# A nanobody against a Paenibacillaceae DUF4325 protein

The nanobody covers a mostly helical surface of its target, a DUF4325 domain-containing protein from Paenibacillaceae. Hydrophobic side chains lie among charged and polar ones there, with loops alongside.

Target sequence: MGSYTIHVDHINKVINCKVAGSFSAEDGTASIEAYQRTISSFTVSEYDIDIDCTKLRVTKPSLLPMLEGFFLMYKADGFKRIIFRVSNNRIVKMQLNRIALKAELTNLEIIEEELK

Starting nanobody: EVQLVESGGGLVQPGGSLTLSCAASGFTVSTYNMAWYRQAPGKKRELVAGISRKGVTIYMDSVKGRFTISRDNAKNSVYLQMNSLRAEDTAVYYCATSLSGNSFAFMFTGKADLWGQGTLVTVSS

The predicted pose of the binder on its target:
Amino acid sequence: MGSYTIHVDHINKVINCKVAGSFSAEDGTASIEAYQRTISSFTVSEYDIDIDCTKLRVTKPSLLPMLEGFFLMYKADGFKRIIFRVSNNRIVKMQLNRIALKAELTNLEIIEEELK
Amino acid sequence: EVQLVESGGGLVQPGGSLTLSCAASGFTVSTYNMAWYRQAPGKKRELVAGISRKGVTIYMDSVKGRFTISRDNAKNSVYLQMNSLRAEDTAVYYCATSLSGNSFAFMFTGKADLWGQGTLVTVSS
Repeated sequence: MGSYTIHVDHINKVINCKVAGSFSAEDGTASIEAYQRTISSFTVSEYDIDIDCTKLRVTKPSLLPMLEGFFLMYKADGFKRIIFRVSNNRIVKMQLNRIALKAELTNLEIIEEELK
Repeated sequence: EVQLVESGGGLVQPGGSLTLSCAASGFTVSTYNMAWYRQAPGKKRELVAGISRKGVTIYMDSVKGRFTISRDNAKNSVYLQMNSLRAEDTAVYYCATSLSGNSFAFMFTGKADLWGQGTLVTVSS
């Protein structure tokens, strides 16, 4: 089961997201709808989006298009920077890197966090 | 009243080209995120391409490199240039937007709140 949380920090102009677990298609759709509700009332061009993926599990191949959808959504909404924080899970890191390249994100940073 | 009207569909040979137009009335296209969808017989409606109000374009893999979305603000219209057409591109093509939100997210949920009537593209093989 996947989880998604989102919090807007208007003072620092950062949208903080946390994604964890194994996402289903239903989890992905619910997450997109929560995101849409959160950012519907303001313009994000001066905001960073910072996504903590350190507890995200490997995405099933059949759901990789959904993961690409998130990346394309962030690209199209026009954030100042897109930051992914990943664990040392090499498969998850590879999935995120492959999808980021496929989506042609130019303002993306992937930061590997230490395991605790 | 708000409306989207697609045009430019027709019959083409494989490898051919078509330009679809989406004319908007009752609102200004440049202030909204716009998308093209398609629906082949017996299939779910699927996203093809999108353009954000800031001009960022996205394309699904099946059309990347062959299709180009663009916007003409003076004509209040969005276009889809389709090149190198294949039989699997045969579908009814729809222009869509969400008038109630700022996010591109509606394109991935398919929950646009304004749709055109569609224009048929047939690629004969």

All structures and changes in binding described here come from computational prediction, with nothing measured experimentally. Residues are numbered sequentially along each chain rather than by an antibody scheme, and mutations are always in the binder.

## CDR3 and CDR2 around target A76 and D77

The first candidate combines I to L at position 58, N to G at position 102 and F to Y at position 104, and is expected to be a weaker binder than the start. Originally, I58 in CDR2 rests on target L72, while N102 in CDR3 hydrogen-bonds to the backbone of target S40 and F42, and F104 lies against target A76. The candidate has no reliable pose, so the cause stays open.

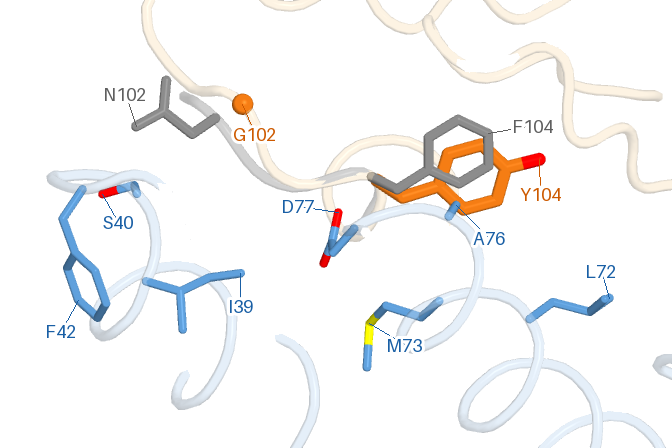
F to Y at position 104 and N to G at position 102 near target S40, F42 and A76, with old side chains gray, new ones orange and target residues blue. Throughout, dashed lines are the polar contacts of just the one model drawn; only those that persist from model to model count as bonds in the text.

F to R at position 104, alone, is predicted to destabilize the complex greatly. Besides covering target A76, F104 hydrogen-bonds through its backbone to target D77. The arginine variant cannot be placed confidently, but a flexible, charged chain is probably a poor substitute for a ring against alanine.

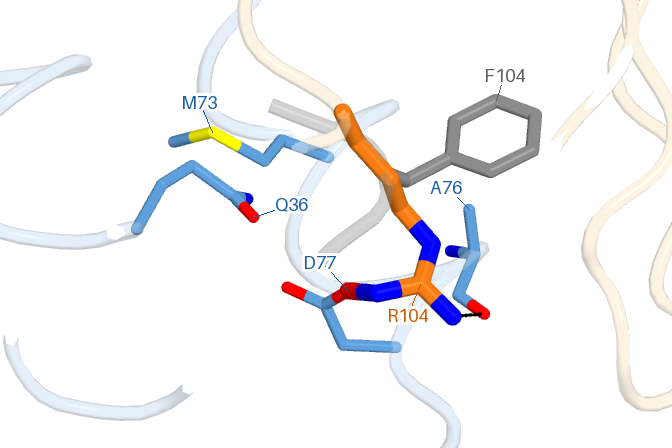
F to R at position 104, beside target M73, A76 and D77.

## CDR2 and CDR3 along the target helices

With V to I at position 56 and T to L at position 109, the modelled interaction gets stronger. I56 keeps valine's contacts with target K75 and A76, while L109 extends the packing from target I32 to E33 as well. Extra hydrocarbon at either site may explain the gain. Both mutations carry forward.

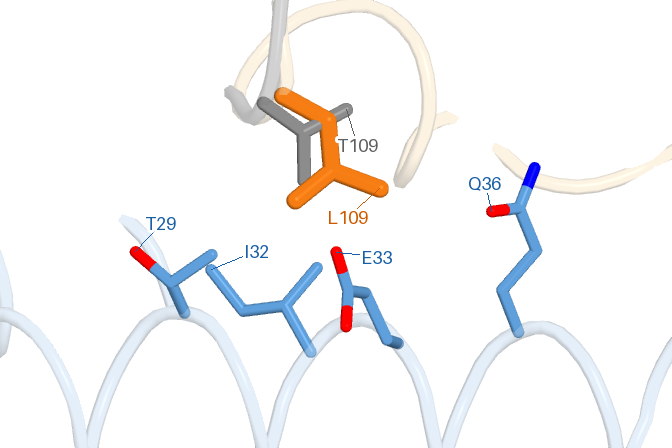
T to L at position 109, beside target T29, I32 and E33.

The next candidate has R to Q at position 53, I to D at position 56 and N to K at position 102, and the predicted effect is negative. No dependable pose emerges. In the best design so far, R53 and N102 only graze the target, whereas I56 sits against target K75 and A76. Putting a carboxylate at that packing site is a plausible cause, though it is not isolated.

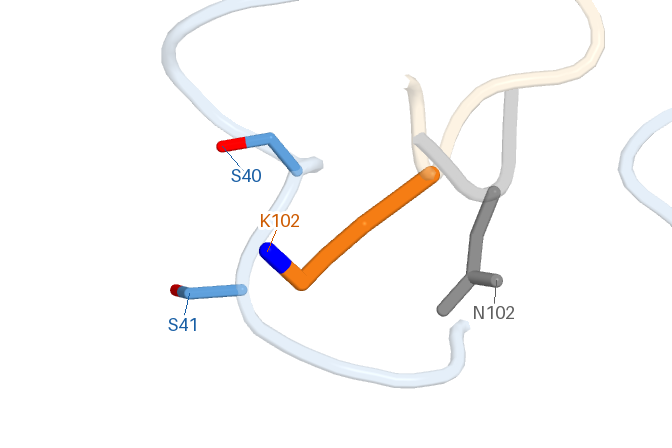
N to K at position 102, overlaid on the earlier pose near target S40 and S41.

F to M at position 108 is predicted to stabilize the complex greatly. The ring touches target G69, L72 and M73; methionine keeps G69 and M73. Elsewhere, binder I58 gains target K75 and binder F106 gains target Q36. A slimmer, flexible side chain may let the surrounding loops settle against the helices. This becomes the best design so far.

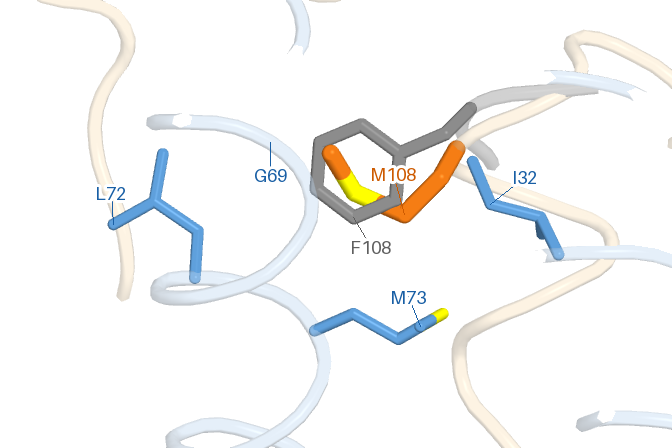
F to M at position 108, facing target G69, L72 and M73.

Together, K to R at position 54, S to D at position 98 and S to T at position 103 make the modelled interaction much weaker. The pose shifts, and position 54 loses its hydrogen bond to target S45. T103 still bonds to target D77 but leans on target M73 instead of I39, while position 98 has no stable contact in either form. Threonine's extra methyl group may fit poorly, although the three effects cannot be separated.

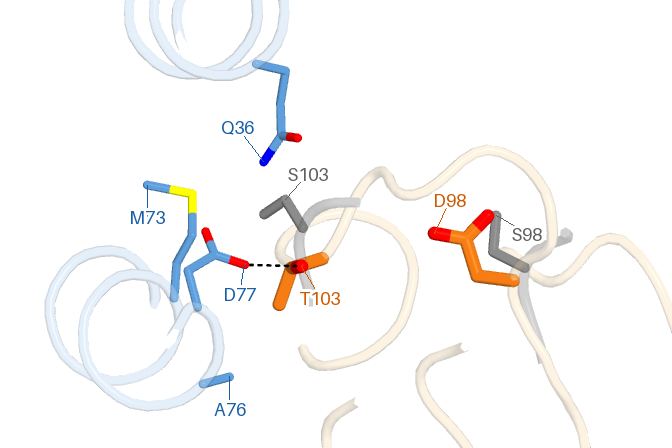
S to T at position 103 and S to D at position 98, with target M73 and D77 and the old binder overlaid on the new pose.

Pairing S to T at position 103 with F to L at position 106 has a strongly negative predicted effect. Beforehand, S103 touches target I39 and bonds to D77, and F106 rests on target Q36. The new pose is uncertain. Suspicion falls on threonine again, but losing the aromatic ring could matter too.

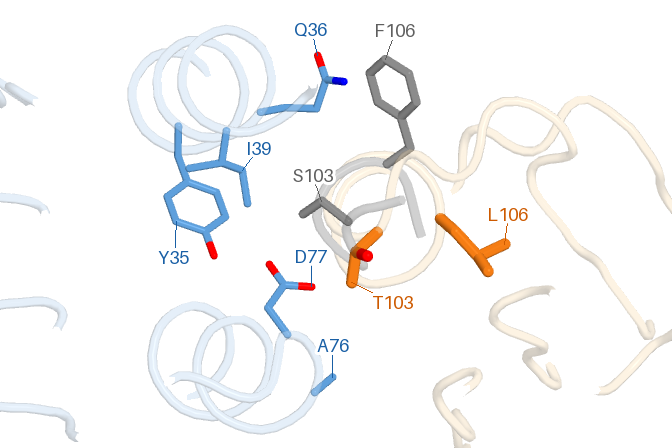
S to T at position 103 and F to L at position 106, overlaid on the earlier pose near target Q36, I39 and D77.

A candidate with I to L at position 56 and M to L at position 108 is expected to be a much weaker binder. Both leucines keep the existing partners, and L108 adds target I32. However, binder K54 loses target S45, and binder I58 loses target K75 and A76. Altered branching may disturb the seating of CDR2 even though both sites stay hydrophobic.

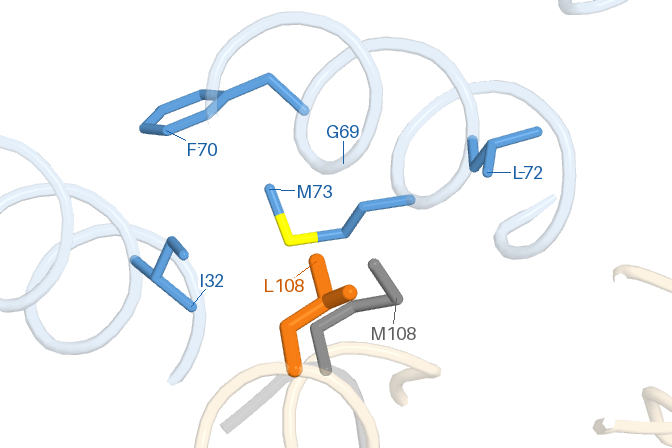
M to L at position 108, among target I32, G69 and M73.

## CDR3 near target I32 and E33, and the neighboring contacts

K to H at position 111 weakens the modelled interaction. Lysine forms a salt bridge with target E33, whereas histidine finds no lasting partner. Being shorter and mostly neutral, it presumably lacks both the reach and the charge.

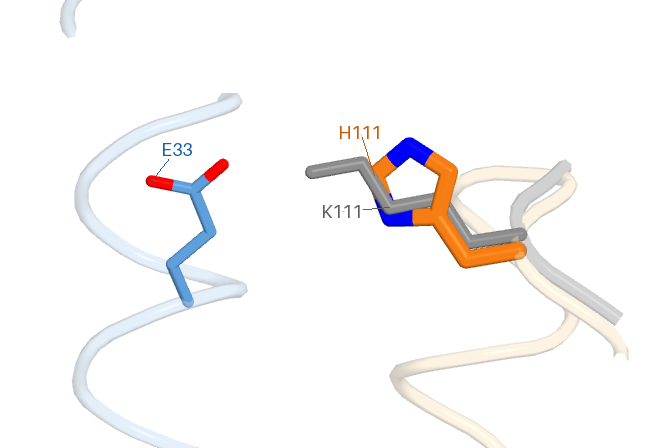
K to H at position 111, with target E33.

For K to R at position 54, N to L at position 102 and F to L at position 106, the predicted effect is strongly negative. Position 54 loses its hydrogen bond to target S45, and position 102 loses its bond to the backbone of target F42. In the shifted pose, L106 meets target I32 instead of Q36, and binder I58 leaves target K75 and A76. The cost may be spread across the interface.

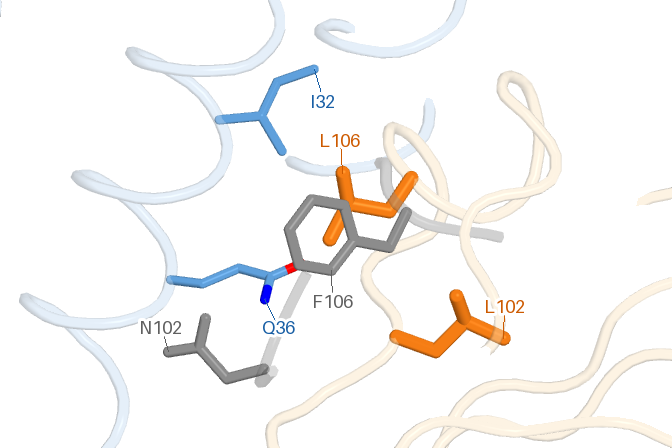
N to L at position 102 and F to L at position 106, with target I32 and Q36 and the old binder overlaid on the new pose.

L to R at position 109 is predicted to destabilize the complex. Leucine lies against target T29 and I32. Arginine keeps I32, hydrogen-bonds to target Q36 and forms a salt bridge with target E33, but binder K111 loses its own bridge to E33. The new charge seems merely to displace an existing one while giving up the T29 packing.

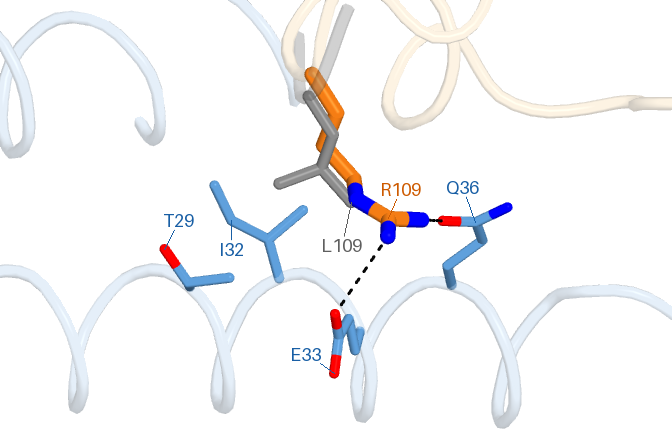
L to R at position 109, near target T29, I32, E33 and Q36.

The modelled interaction gets much weaker with S to T at position 52, S to R at position 100 and M to F at position 108. T52 presses on target A76, and position 100 stays without a firm contact. The restored ring meets target E68, G69 and L72 but misses M73, and binder K54, I56 and D61 each lose contacts. This fits the earlier preference for methionine, though the other mutations may contribute.

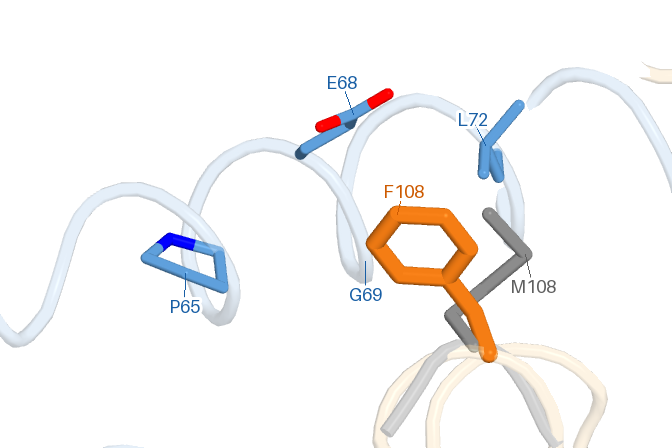
M to F at position 108 near target E68, G69 and L72, with the old binder overlaid on the new pose.

L to P at position 109 is expected to give a far weaker binder. Leucine covers target T29 and I32, whereas the proline variant has no trustworthy pose. Proline reaches less far and restricts the backbone, so it may both remove packing and distort CDR3.

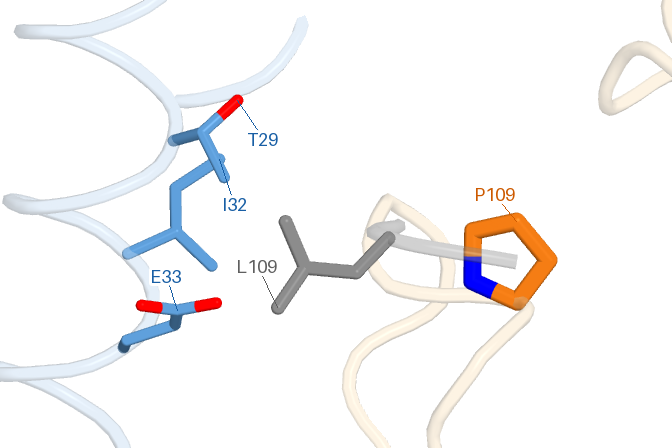
L to P at position 109, overlaid on the earlier pose near target T29, I32 and E33.

Combining K to S at position 54 with K to N at position 111 has a large negative predicted effect. Serine drops the hydrogen bond to target S45, and asparagine trades the salt bridge with target E33 for a hydrogen bond to Q36. Binder I58 and A105 also lose packing. Shortening both lysines probably releases two separate anchors.

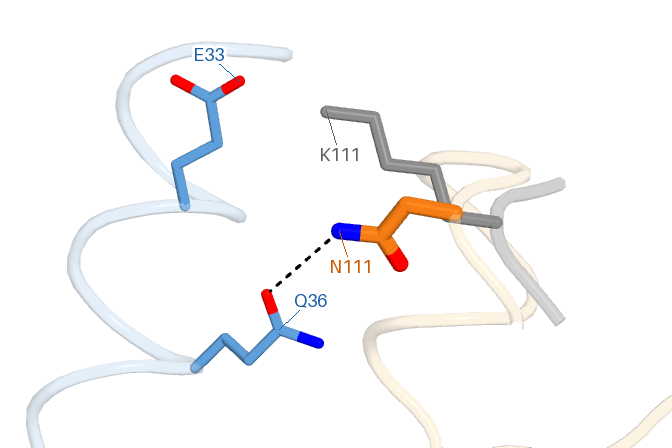
K to N at position 111, with target E33 and Q36.

## CDR2 beside the target loops

K to R at position 54 with S to R at position 100 leaves the modelled interaction about the same. R54 bonds to the backbone of target G78 in place of S45, apparently an even exchange, and position 100 still has no consistent partner. R54 alone therefore seems unlikely to explain the earlier losses in candidates carrying it. This pair is not kept.

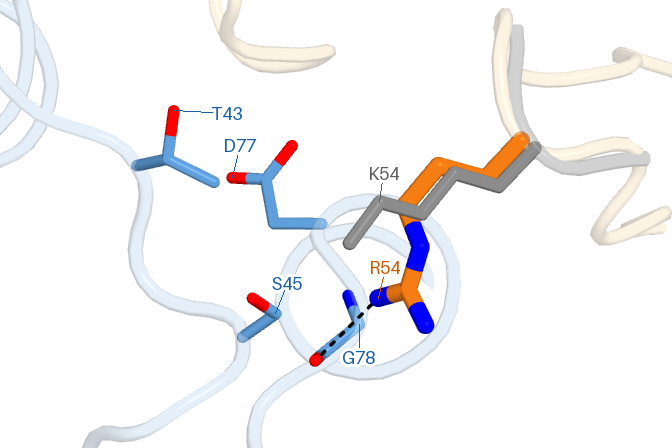
K to R at position 54, near target S45 and G78.

T to S at position 31, R to Y at position 53 and K to R at position 54 are together predicted to stabilize the complex. R54 again reaches the backbone of target G78. Y53 brushes target T43, where arginine has no regular contact, and position 31 in CDR1 remains uninvolved. Binder N102 loses its bond to target F42. These contacts do not clearly explain the gain, but all three mutations carry forward.

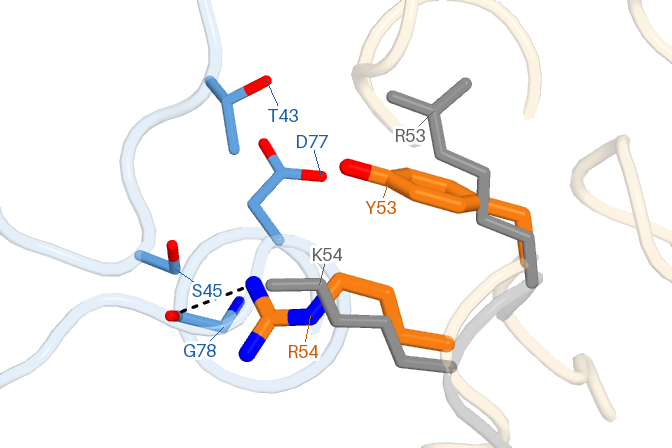
K to R at position 54 and R to Y at position 53, near target T43, S45 and G78.

## CDR3 from target E33 to D77

With S to H at position 103, M to N at position 108 and K to S at position 111, the modelled interaction gets far weaker. In the best design so far, S103 bonds to target Q36 and D77, M108 covers target G69 and M73, and K111 pairs with target E33. The candidate cannot be positioned reliably. Added bulk at 103, polarity at 108 and lost charge at 111 could each contribute.

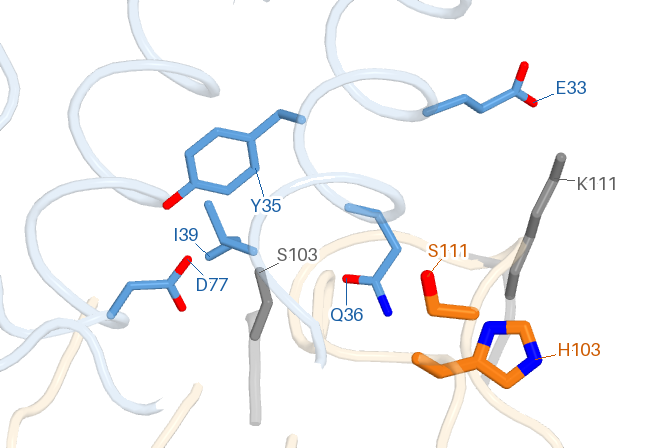
S to H at position 103 and K to S at position 111, overlaid on the earlier pose near target E33, Q36 and D77.

## The whole interface

The best design overall differs from the start by carrying S31, Y53, R54, I56, M108 and L109. Its interface is confidently modelled, and it is expected to be a much stronger binder than the starting nanobody.

Final nanobody: EVQLVESGGGLVQPGGSLTLSCAASGFTVSSYNMAWYRQAPGKKRELVAGISYRGITIYMDSVKGRFTISRDNAKNSVYLQMNSLRAEDTAVYYCATSLSGNSFAFMMLGKADLWGQGTLVTVSS

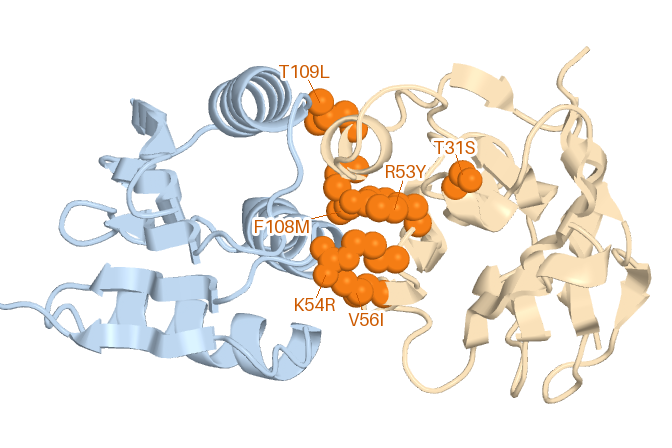
The final complex, with the target pale blue, the binder pale orange and the mutated side chains as orange spheres.

The predictions favor well-fitted hydrophobic side chains along the target helices. The clearest preferences are methionine at binder position 108 over target G69 and M73, phenylalanine at 104 on target A76, and leucine at 109 against target T29 and I32. Binder I56 and I58 extend the packing across target L72, K75 and A76, while binder A105 and F106 cover target Q36.

Among polar contacts, they favor lysine at 111 for target E33 and, less certainly, a small serine at 103 for target D77 and a long, basic hydrogen-bond donor at 54. Binder framework residues D61 and K64 engage target K102, but their importance is untested.

They disfavor arginine at 104 or 109, proline at 109, phenylalanine at 108 and loss of the charge at 111. Even conservative swaps deserve caution, since several candidates predicted to be much weaker gain a local contact while losing the packing of binder I58 on target K75.